# Side-chain changes in a minibinder against ScpB

The target was the SMC-Scp complex subunit ScpB from Rhodospirillales.

Target sequence: MDLTVEFTPAMRLAEAAIFAATQPVTPRMLANLLPEDADVDAVMAALRQAYEQRGVNIAVIGGGWQFRTAPDLAPFLRKVVELPRRLPRVAMESLAIIAYHQPVTRTEIEEIRGAALSQNTLDLLLENGLVTPKGRKETPGRPTLWGTTPAFLAQFGLNDLRELPKREELLIDPAGPALTPPREAELRMEPE

Starting binder: MTLREQAFRYVDQILEEFREEVRSIYRDDSISSKERRRRLVYSYIVILLELLATLGAFKKLRDPGPGSEEEDREIHAAIVAKLDNLFRALR

Co-folded model of the target and the binder:
């Protein structure tokens, strides 16, 4: 495909709209955006053909159009696309406590952890966009209440917090019942 | 190697880390029963979050396309089944 092919004004506008969108762009959305005399189907057919041999294509997804990487490039891109950076263990534990106990204060996190929580750990979660202040608790000192963000949901592949395993299935209360040792079937390869 | 196989290989690596950690926690004679319980619970939760992050990352690698929705559902169901087995093993 020759990148010097001239796009019509309607093609350029559709391209920009699809590029800027955070979800698939529907024919109705384009009809509302494009000049009244534009044929949306013809514009999109030409635009999709122009991208057919490129590293990104325009796919039909959920009744609309969206840019995606070319399917034949996916194997190579797995080397470039990074999995989520694994947080230090202390940060992951703190994030888990926030996710399950939110809204929660720093002192409450420390009580559940059984250890002090450094500001560096909280800063790391903030910098990754995983937690955010959710107001202040109405107790002396008015400590900050912490909670998770939409970015937390996106990073962990959740539509909402209810998709986390139910708390009654987890024994995270320090005074709760003792955990049963793992069943042999699940950990059979553990004998020394 | 298919995307499905890569996802499960990565999931299995995470599960092996969990199994090694659980083994280490049970073998540590220097910690109290209460501390052992706390470590096991949080090891479980951390691994859960990492498996969920793995699922989210592989969903991004499989940007929607013809036929990929069924494969995504199958990978999701298999990862959820592995999470269920982990929870049952600890209860």
């Amino acid at each position: 495909m020759d990148l010097t092919v001239e796009f019509t004004p309607a093609m350029r506008l559709a391209e920009a709209a699809i590029f800027a969108a955070t979800q698939p762009v529907t024919p109705r959305m384009l009809a509302n955006l494009l000049p009244e005399d534009a044929d949306v189907d013809a514009v999109m057919a030409a635009l999709r053909q122009a991208y057919e041999q490129r590293g990104v294509n325009i796919a039909v997804i959920g009744g609309g159009w969206q840019f995606r990487t070319a399917p034949d490039l996916a194997p190579f891109l797995r080397k470039v696309v990074e999995l989520p950076r694994r947080l230090p263990r202390v940060a992951m534990e703190s994030l888990a406590i926030i996710a399950y106990h939110q809204p929660v204060t720093r002192t409450e996190i420390e009580e559940i952890r059984g250890a002090a929580l450094s500001q560096n750990t909280l800063d790391l979660l903030l910098e990754n966009g995983l937690v955010t202040p959710k107001g202040r608790k109405e107790t002396p000192g008015r400590p900050t209440l912490w909670g998770t963000t939409p970015a937390f949901l996106a990073q962990f592949g959740l539509n909402d917090l209810r998709e986390l395993p139910k708390r009654e299935e987890l024994l995270i209360d320090p005074a709760g019942p003792a955990l049963t040792p793992p069943r042999e079937a699940e950990l059979r390869m553990e004998p020394e | 190697m298919t995307l499905r196989e890569q996802a499960f290989r990565y999931v299995d690596q995470i599960l092996e880390e969990f199994r090694e950690e659980v083994r280490s926690i049970y073998r540590d004679d220097s910690i109290s029963s209460k501390e052992r319980r706390r470590r096991l619970v949080y090891s479980y939760i951390v691994i859960l979050l990492e498996l969920l992050a793995t699922l989210g990352a592989f969903k991004k690698l499989r940007d929607p396309g013809p036929g990929s929705e069924e494969e995504d559902r199958e990978i999701h169901a298999a990862i959820v089944a592995k999470l269920d087995n982990l929870f049952r093993a600890l209860r």

All structures and outcomes here were predicted by computer, not measured in an experiment.

## Leu3→Arg/Leu40→Met

In the starting binder, the first baseline, Leu3 in helix 1 had no stable partner, while Leu40 in helix 2 rested on target Leu179. Changing both was expected to hurt. The design could not be placed reliably on the target, leaving the cause unclear.

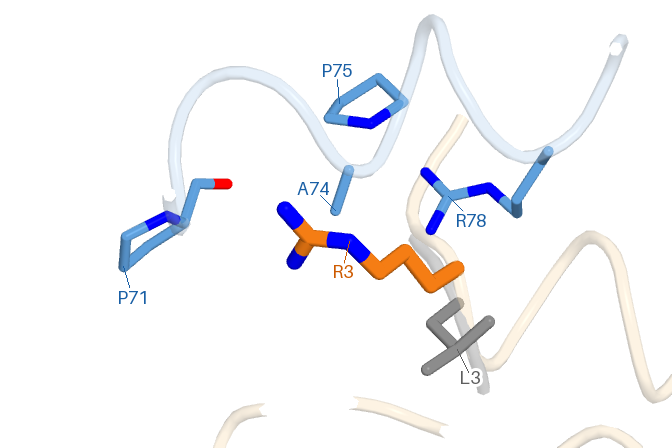
Leu3→Arg overlaid on the earlier pose near target Pro71 and Arg78, with the old side chain gray, the new one orange and target residues blue. Only one of the repeated predictions is pictured each time, with dashes for its possible hydrogen bonds; the text counts only contacts that most of the models share.

## Leu3→Tyr/Tyr26→Trp

Leu3 lacked a regular contact, but Tyr26, also in helix 1, hydrogen-bonded to the target's Thr180 backbone and lay against Pro181 and Pro182. The predicted effect was negligible. Tyr3 found no partner, and Trp26 covered target Leu179 through Pro182, perhaps trading the hydrogen bond for broader packing.

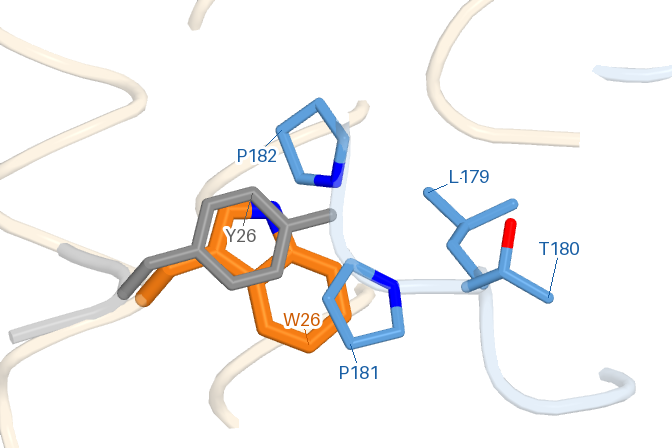
Tyr26→Trp beside target Leu179, Thr180, Pro181 and Pro182.

## Gln6→Met/Leu52→Val

Gln6 in helix 1 touched target Arg78, and Leu52 in helix 2 met target Phe156 and Leu158. This pair of changes was expected to hurt badly. No dependable pose emerged. Valine's shorter reach and poorer fit in helices could have mattered, but Met6 could not be ruled out.

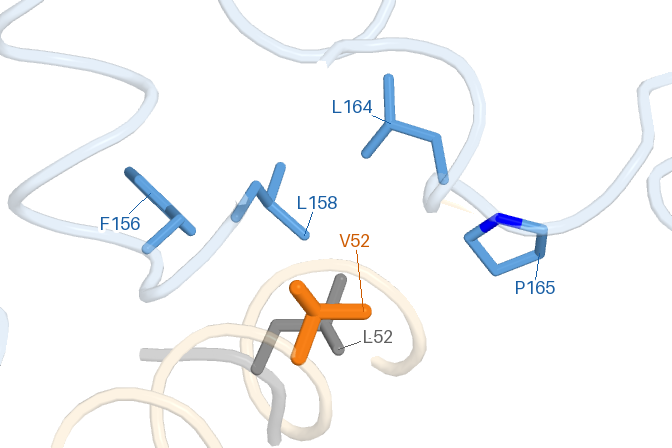
Leu52→Val with target Phe156, Leu158, Leu164 and Pro165.

## Tyr26→Phe/Asn85→Ile

This design removed the hydroxyl from Tyr26, beside target Thr180, and replaced the unengaged Asn85 in helix 3. It came out level with the baseline. Phe26 lay along target Leu179 through Pro182, and Ile85 reached target Met189. The lost hydrogen bond appeared dispensable.

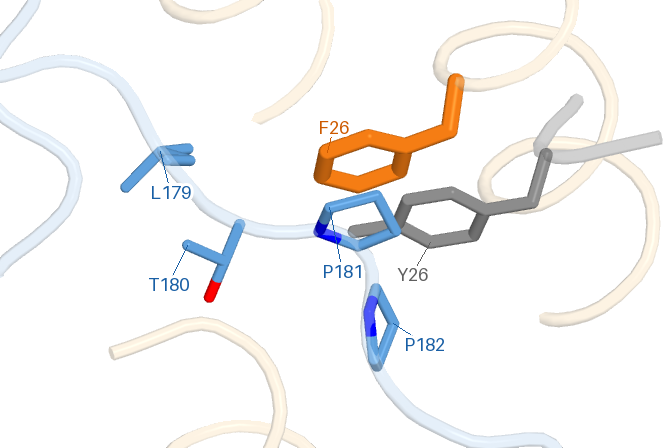
Tyr26→Phe alongside target Leu179 through Pro182.

## Pro64→Ser/Ala89→Ser

Loop residue Pro64 contacted target Ile61, and Ala89 in helix 3 contacted target Glu186. Two serines were expected neither to help nor to hurt. The binder shifted, with Ser64 grazing target Arg68 and Pro71 and Ser89 left free, so the original contacts probably contributed little.

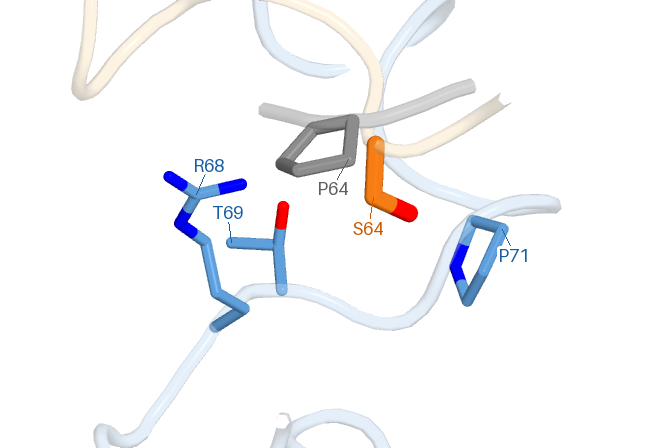
Pro64→Ser near target Arg68, Thr69 and Pro71, with the old binder overlaid on the new pose.

## Arg23→His/Leu49→Trp

Arg23 in helix 1 made no lasting contact, whereas Leu49 in helix 2 sat among target Met92, Ala96, Phe152 and Phe156. The changes were expected to hurt. His23 stayed free, and Trp49 reached further, to target residues including Tyr100 and Pro165. However, the binder moved and neighboring helix 2 contacts were lost, suggesting that the indole was too bulky.

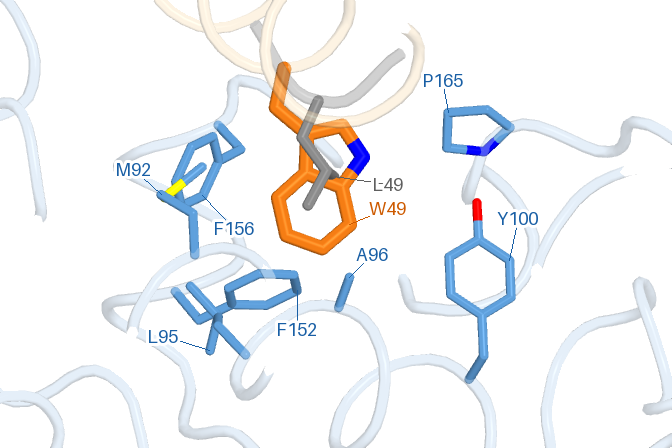
Leu49→Trp among target Met92, Ala96, Tyr100, Phe152 and Phe156.

## Leu40→Val/Ser43→Glu

On helix 2, Leu40 leaned on target Leu179 and Ser43 brushed target Arg89. Replacing them was expected to hurt, even though Val40 kept its partner and Glu43 formed a salt bridge with that arginine. The contacts did not explain the loss.

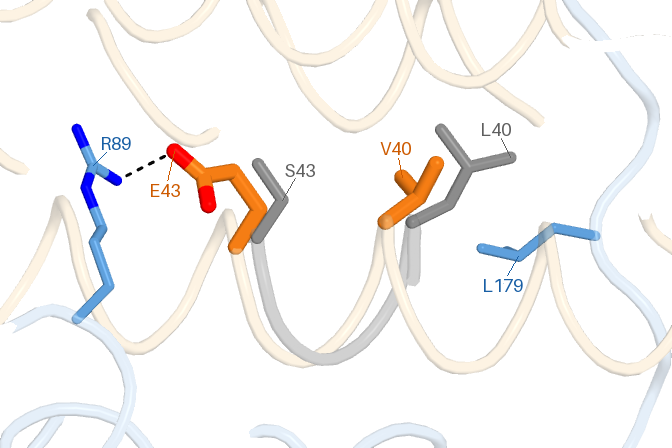
Leu40→Val/Ser43→Glu with target Arg89 and Leu179.

## Leu49→Tyr/Ala53→Tyr

Leu49 occupied the hydrophobic patch around target Met92, and Ala53, a turn along, met target Pro84 and Phe156. The tyrosines were expected to hurt severely. The modelled placement was unreliable, but large rings with polar tips plausibly overcrowded a closely fitting surface.

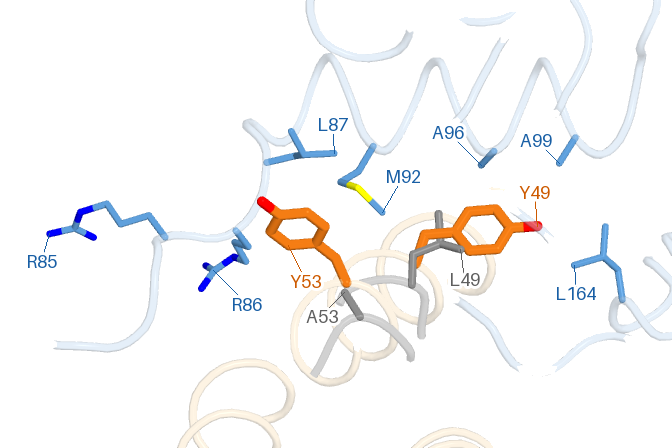
Leu49→Tyr/Ala53→Tyr near target Arg86, Met92, Ala96 and Leu164.

## Tyr42→Leu/Ile45→Arg

In helix 2, Tyr42 lay against target Glu93 and Ile97, and Ile45 against target Ala96 and Leu170. Together the changes were expected to help greatly, and this design became the baseline.

In a shifted pose, Leu42 kept the tyrosine's partners and added target Arg113. Arg45 ran along target Tyr100 and hydrogen-bonded to target His101, while binder Leu49 gained target Leu95. Arginine's long aliphatic stem and polar tip likely suited this edge of the hydrophobic patch, though neither change was tested alone.

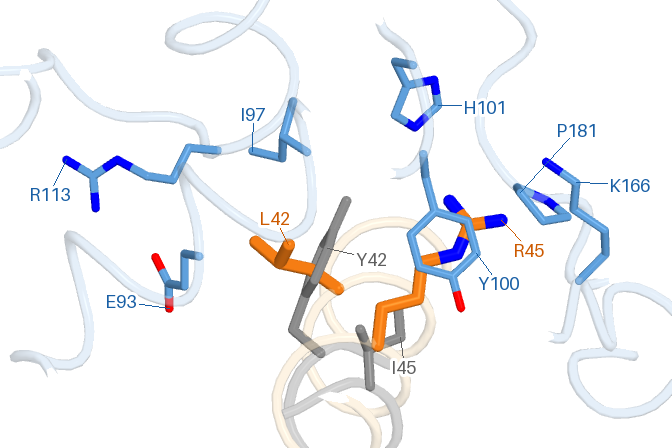
Tyr42→Leu/Ile45→Arg with target Glu93, Ile97, Tyr100, His101 and Arg113.

## Arg37→Asn/Asp63→Ile

In the new baseline, Arg37 in helix 2 touched target Leu179, and loop residue Asp63 had no consistent partner. These changes were expected to hurt. Asn37 disengaged and Ile63 found target Pro71. The binder also moved and lost contacts with target Leu170 and Leu171, which may have contributed.

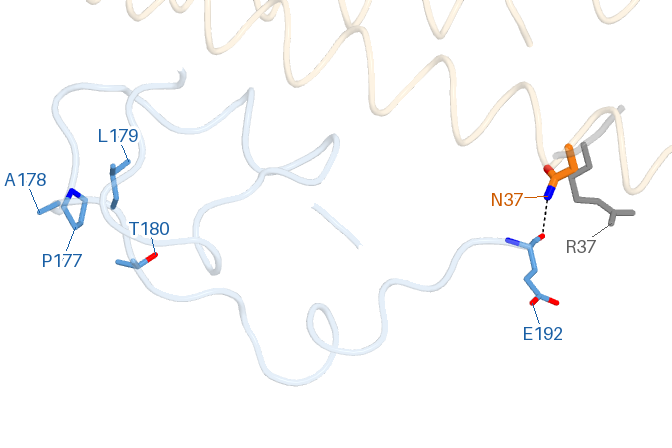
Arg37→Asn near target Pro177 through Thr180.

## Arg38→Leu/Tyr44→Gly

Arg38 skimmed target Glu111 and Ile112, while Tyr44 rested on target Arg167. The prediction was that the pair would hurt. Leu38 held no contact, and Gly44 only grazed target Glu168 and Leu171 in an altered pose. Glycine may have loosened helix 2, or the arginine's polar tip may have been missed.

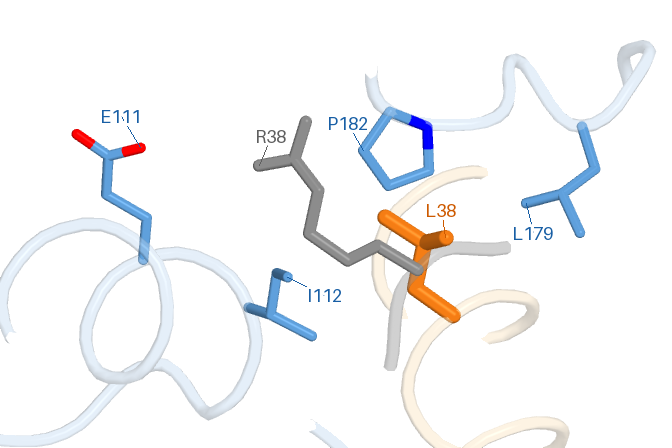
Arg38→Leu with target Glu111, Ile112, Leu179 and Pro182.

## Tyr10→Arg/Arg37→Lys

Tyr10 in helix 1 contacted target Leu83, and Arg37 contacted target Leu179. This combination was expected to help, and both changes joined the baseline.

Lys37 had no stable partner, but Arg10 lay against target Leu83 and Arg86 and hydrogen-bonded to the Pro84 backbone. As the pose adjusted, binder Gln6 bonded to the backbone of target Val81 and Leu83. Better pairing with this loop's exposed backbone was a plausible source of the gain, which could not be assigned to either change.

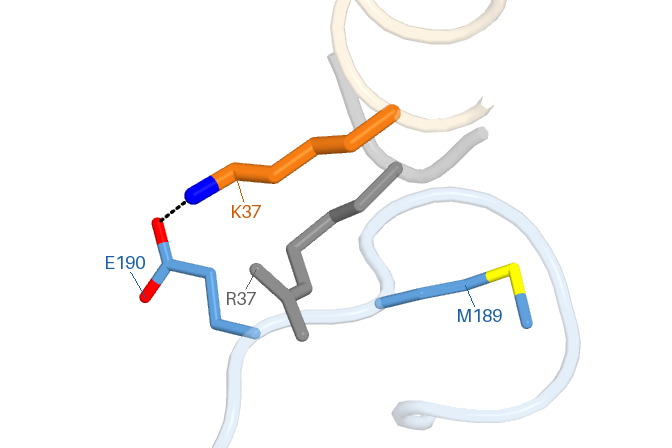
Arg37→Lys near target Met189 and Glu190, with the old binder superimposed on the new pose.

## Arg10→Asp/Leu52→Met

Arg10 held the target loop around Pro84, and Leu52 sat against target Phe156 and Pro165. Swapping them was expected to hurt greatly. Met52 retained those neighbors and added target Leu164. Asp10 paired with target Arg78 but approached the negative Glu82, and binder Gln6 lost its bonds to the target backbone. Disrupted loop pairing seemed the likelier cause.

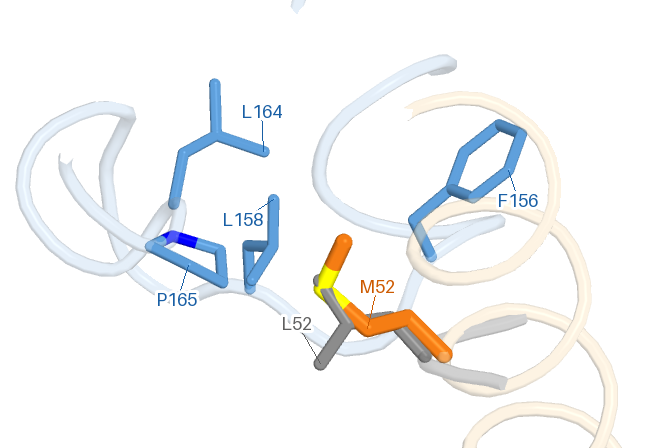
Leu52→Met by target Phe156, Leu164 and Pro165, with the old binder placed on the new pose.

## Arg10→Tyr/Glu50→Asn

Both original residues met target Arg86, Arg10 by packing and Glu50, in helix 2, through a salt bridge. The substitutions were expected to hurt. Tyr10 reproduced the arginine's contacts, while Asn50 kept target Met92 but lost the bridge. That loss may have mattered in this setting, though the return to tyrosine could also have been responsible.

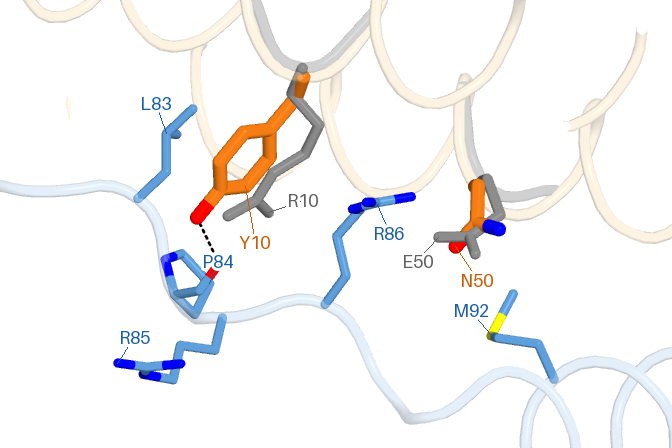
Arg10→Tyr/Glu50→Asn near target Leu83, Pro84, Arg86 and Met92, with the old binder overlaid on the new pose.

## Arg10→Trp/Ile14→Asp

Arg10 bonded to the target's Pro84 backbone, and Ile14, a turn away, lightly touched target Arg86. This pair was expected to hurt substantially. The binder shifted, Trp10 kept only target Leu83, and Asp14 formed a salt bridge with target Arg86. The new charge pair apparently could not make up for the reduced hold on the loop.

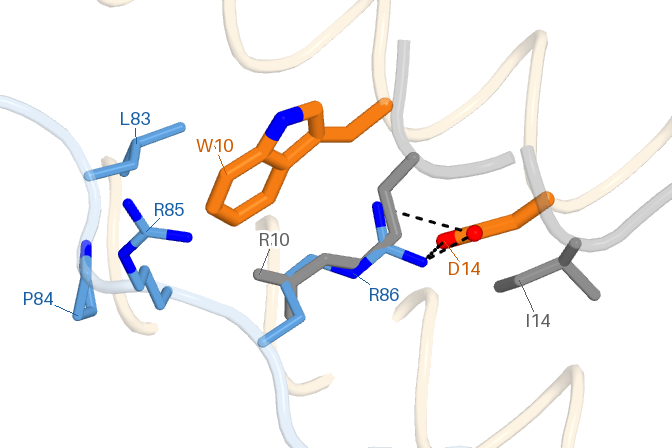
Arg10→Trp/Ile14→Asp beside target Leu83 through Arg86.

## Tyr26→Glu/Arg91→Gly

Neither Tyr26 nor the binder's terminal Arg91 had a persistent contact in this baseline. Changing them made little predicted difference. The pose moved, but both replacements stayed unengaged, which probably explained the tolerance.

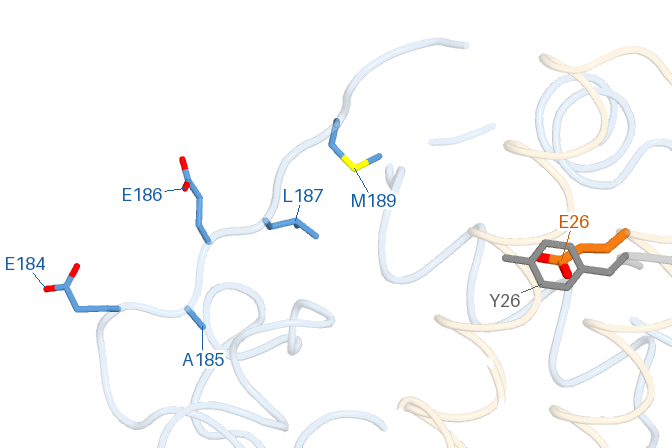
Tyr26→Glu with target Glu184, Glu186, Leu187 and Met189.

## Val41→Thr/Asp63→Gly

Val41 in helix 2 had no regular partner here, while Asp63 formed a salt bridge with target Arg78. The expected effect was essentially neutral. Thr41 brushed target Glu168 and Gly63 gave up the bridge, suggesting that it carried little weight.

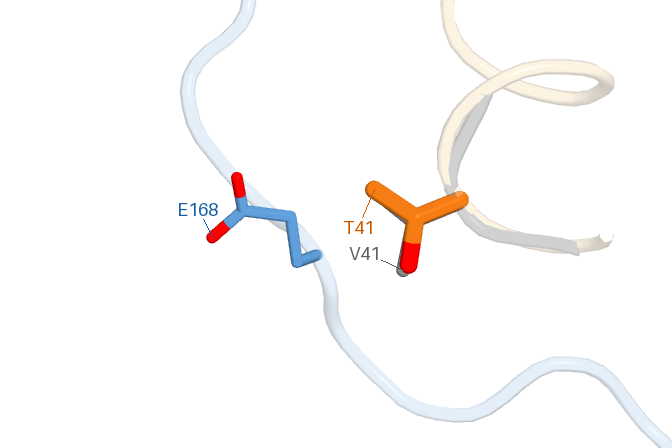
Val41→Thr near target Glu168, with the old binder superimposed on the new pose.

## Tyr44→His/Glu50→Thr

Tyr44 grazed target Glu168 and Thr180, while Glu50 paired with target Arg86 and touched Met92. The design roughly matched the baseline and was not kept. In a shifted pose, His44 met target Arg167 and Leu171, and Thr50 rested against target Arg86. The salt bridge thus seemed replaceable, possibly because new packing compensated.

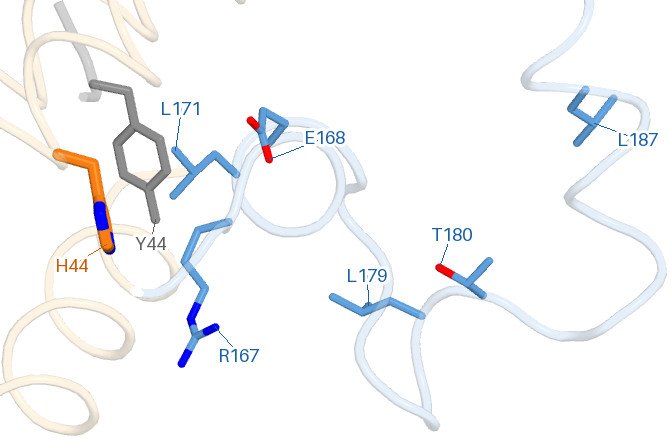
Tyr44→His among target Arg167, Glu168, Leu171 and Thr180.

## The best design and what ScpB favored

The best design carried Tyr10→Arg/Arg37→Lys/Tyr42→Leu/Ile45→Arg. It had a confidently modelled interface and was predicted to be far better than the start.

Final sequence: MTLREQAFRRVDQILEEFREEVRSIYRDDSISSKERKRRLVLSYRVILLELLATLGAFKKLRDPGPGSEEEDREIHAAIVAKLDNLFRALR

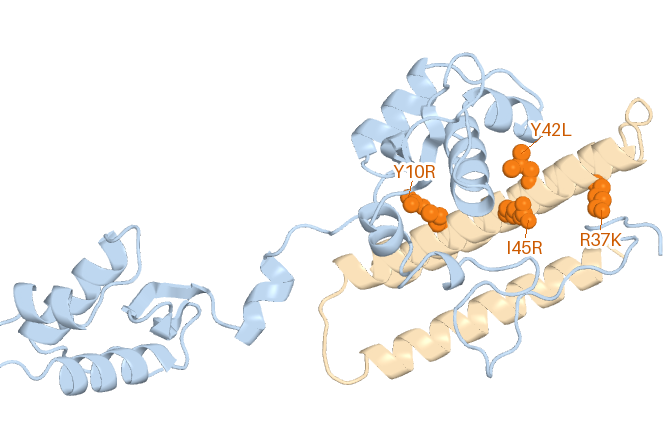
The whole final complex, with the target pale blue, the binder pale orange and side chains that differ from the start as orange spheres.

The predictions favored a compact hydrophobic face on binder helix 2. Leu42, Val46, Leu48, Leu49, Leu52 and Ala53 covered the target surface around Met92, Ile97, Phe156 and Pro165, with the long, polar Arg45 reaching target Tyr100 and His101. On helix 1, they favored hydrogen-bonding side chains, Gln6 and Arg10, along the target backbone from Val81 to Pro84. Binder Glu17 and Glu21 paired with target Arg86 and Arg89, although neither was varied.

The predictions disfavored designs with large aromatics at binder positions 49 and 53, valine at 52, glycine at 44, or aspartate or tryptophan at 10, each tested only alongside another change. Positions 26, 64, 85, 89 and 91 tolerated the substitutions tried. Extra contacts or a new salt bridge were not enough to improve a design, and preserving the helix 2 fit and the hydrogen bonds to the target loop appeared to matter more.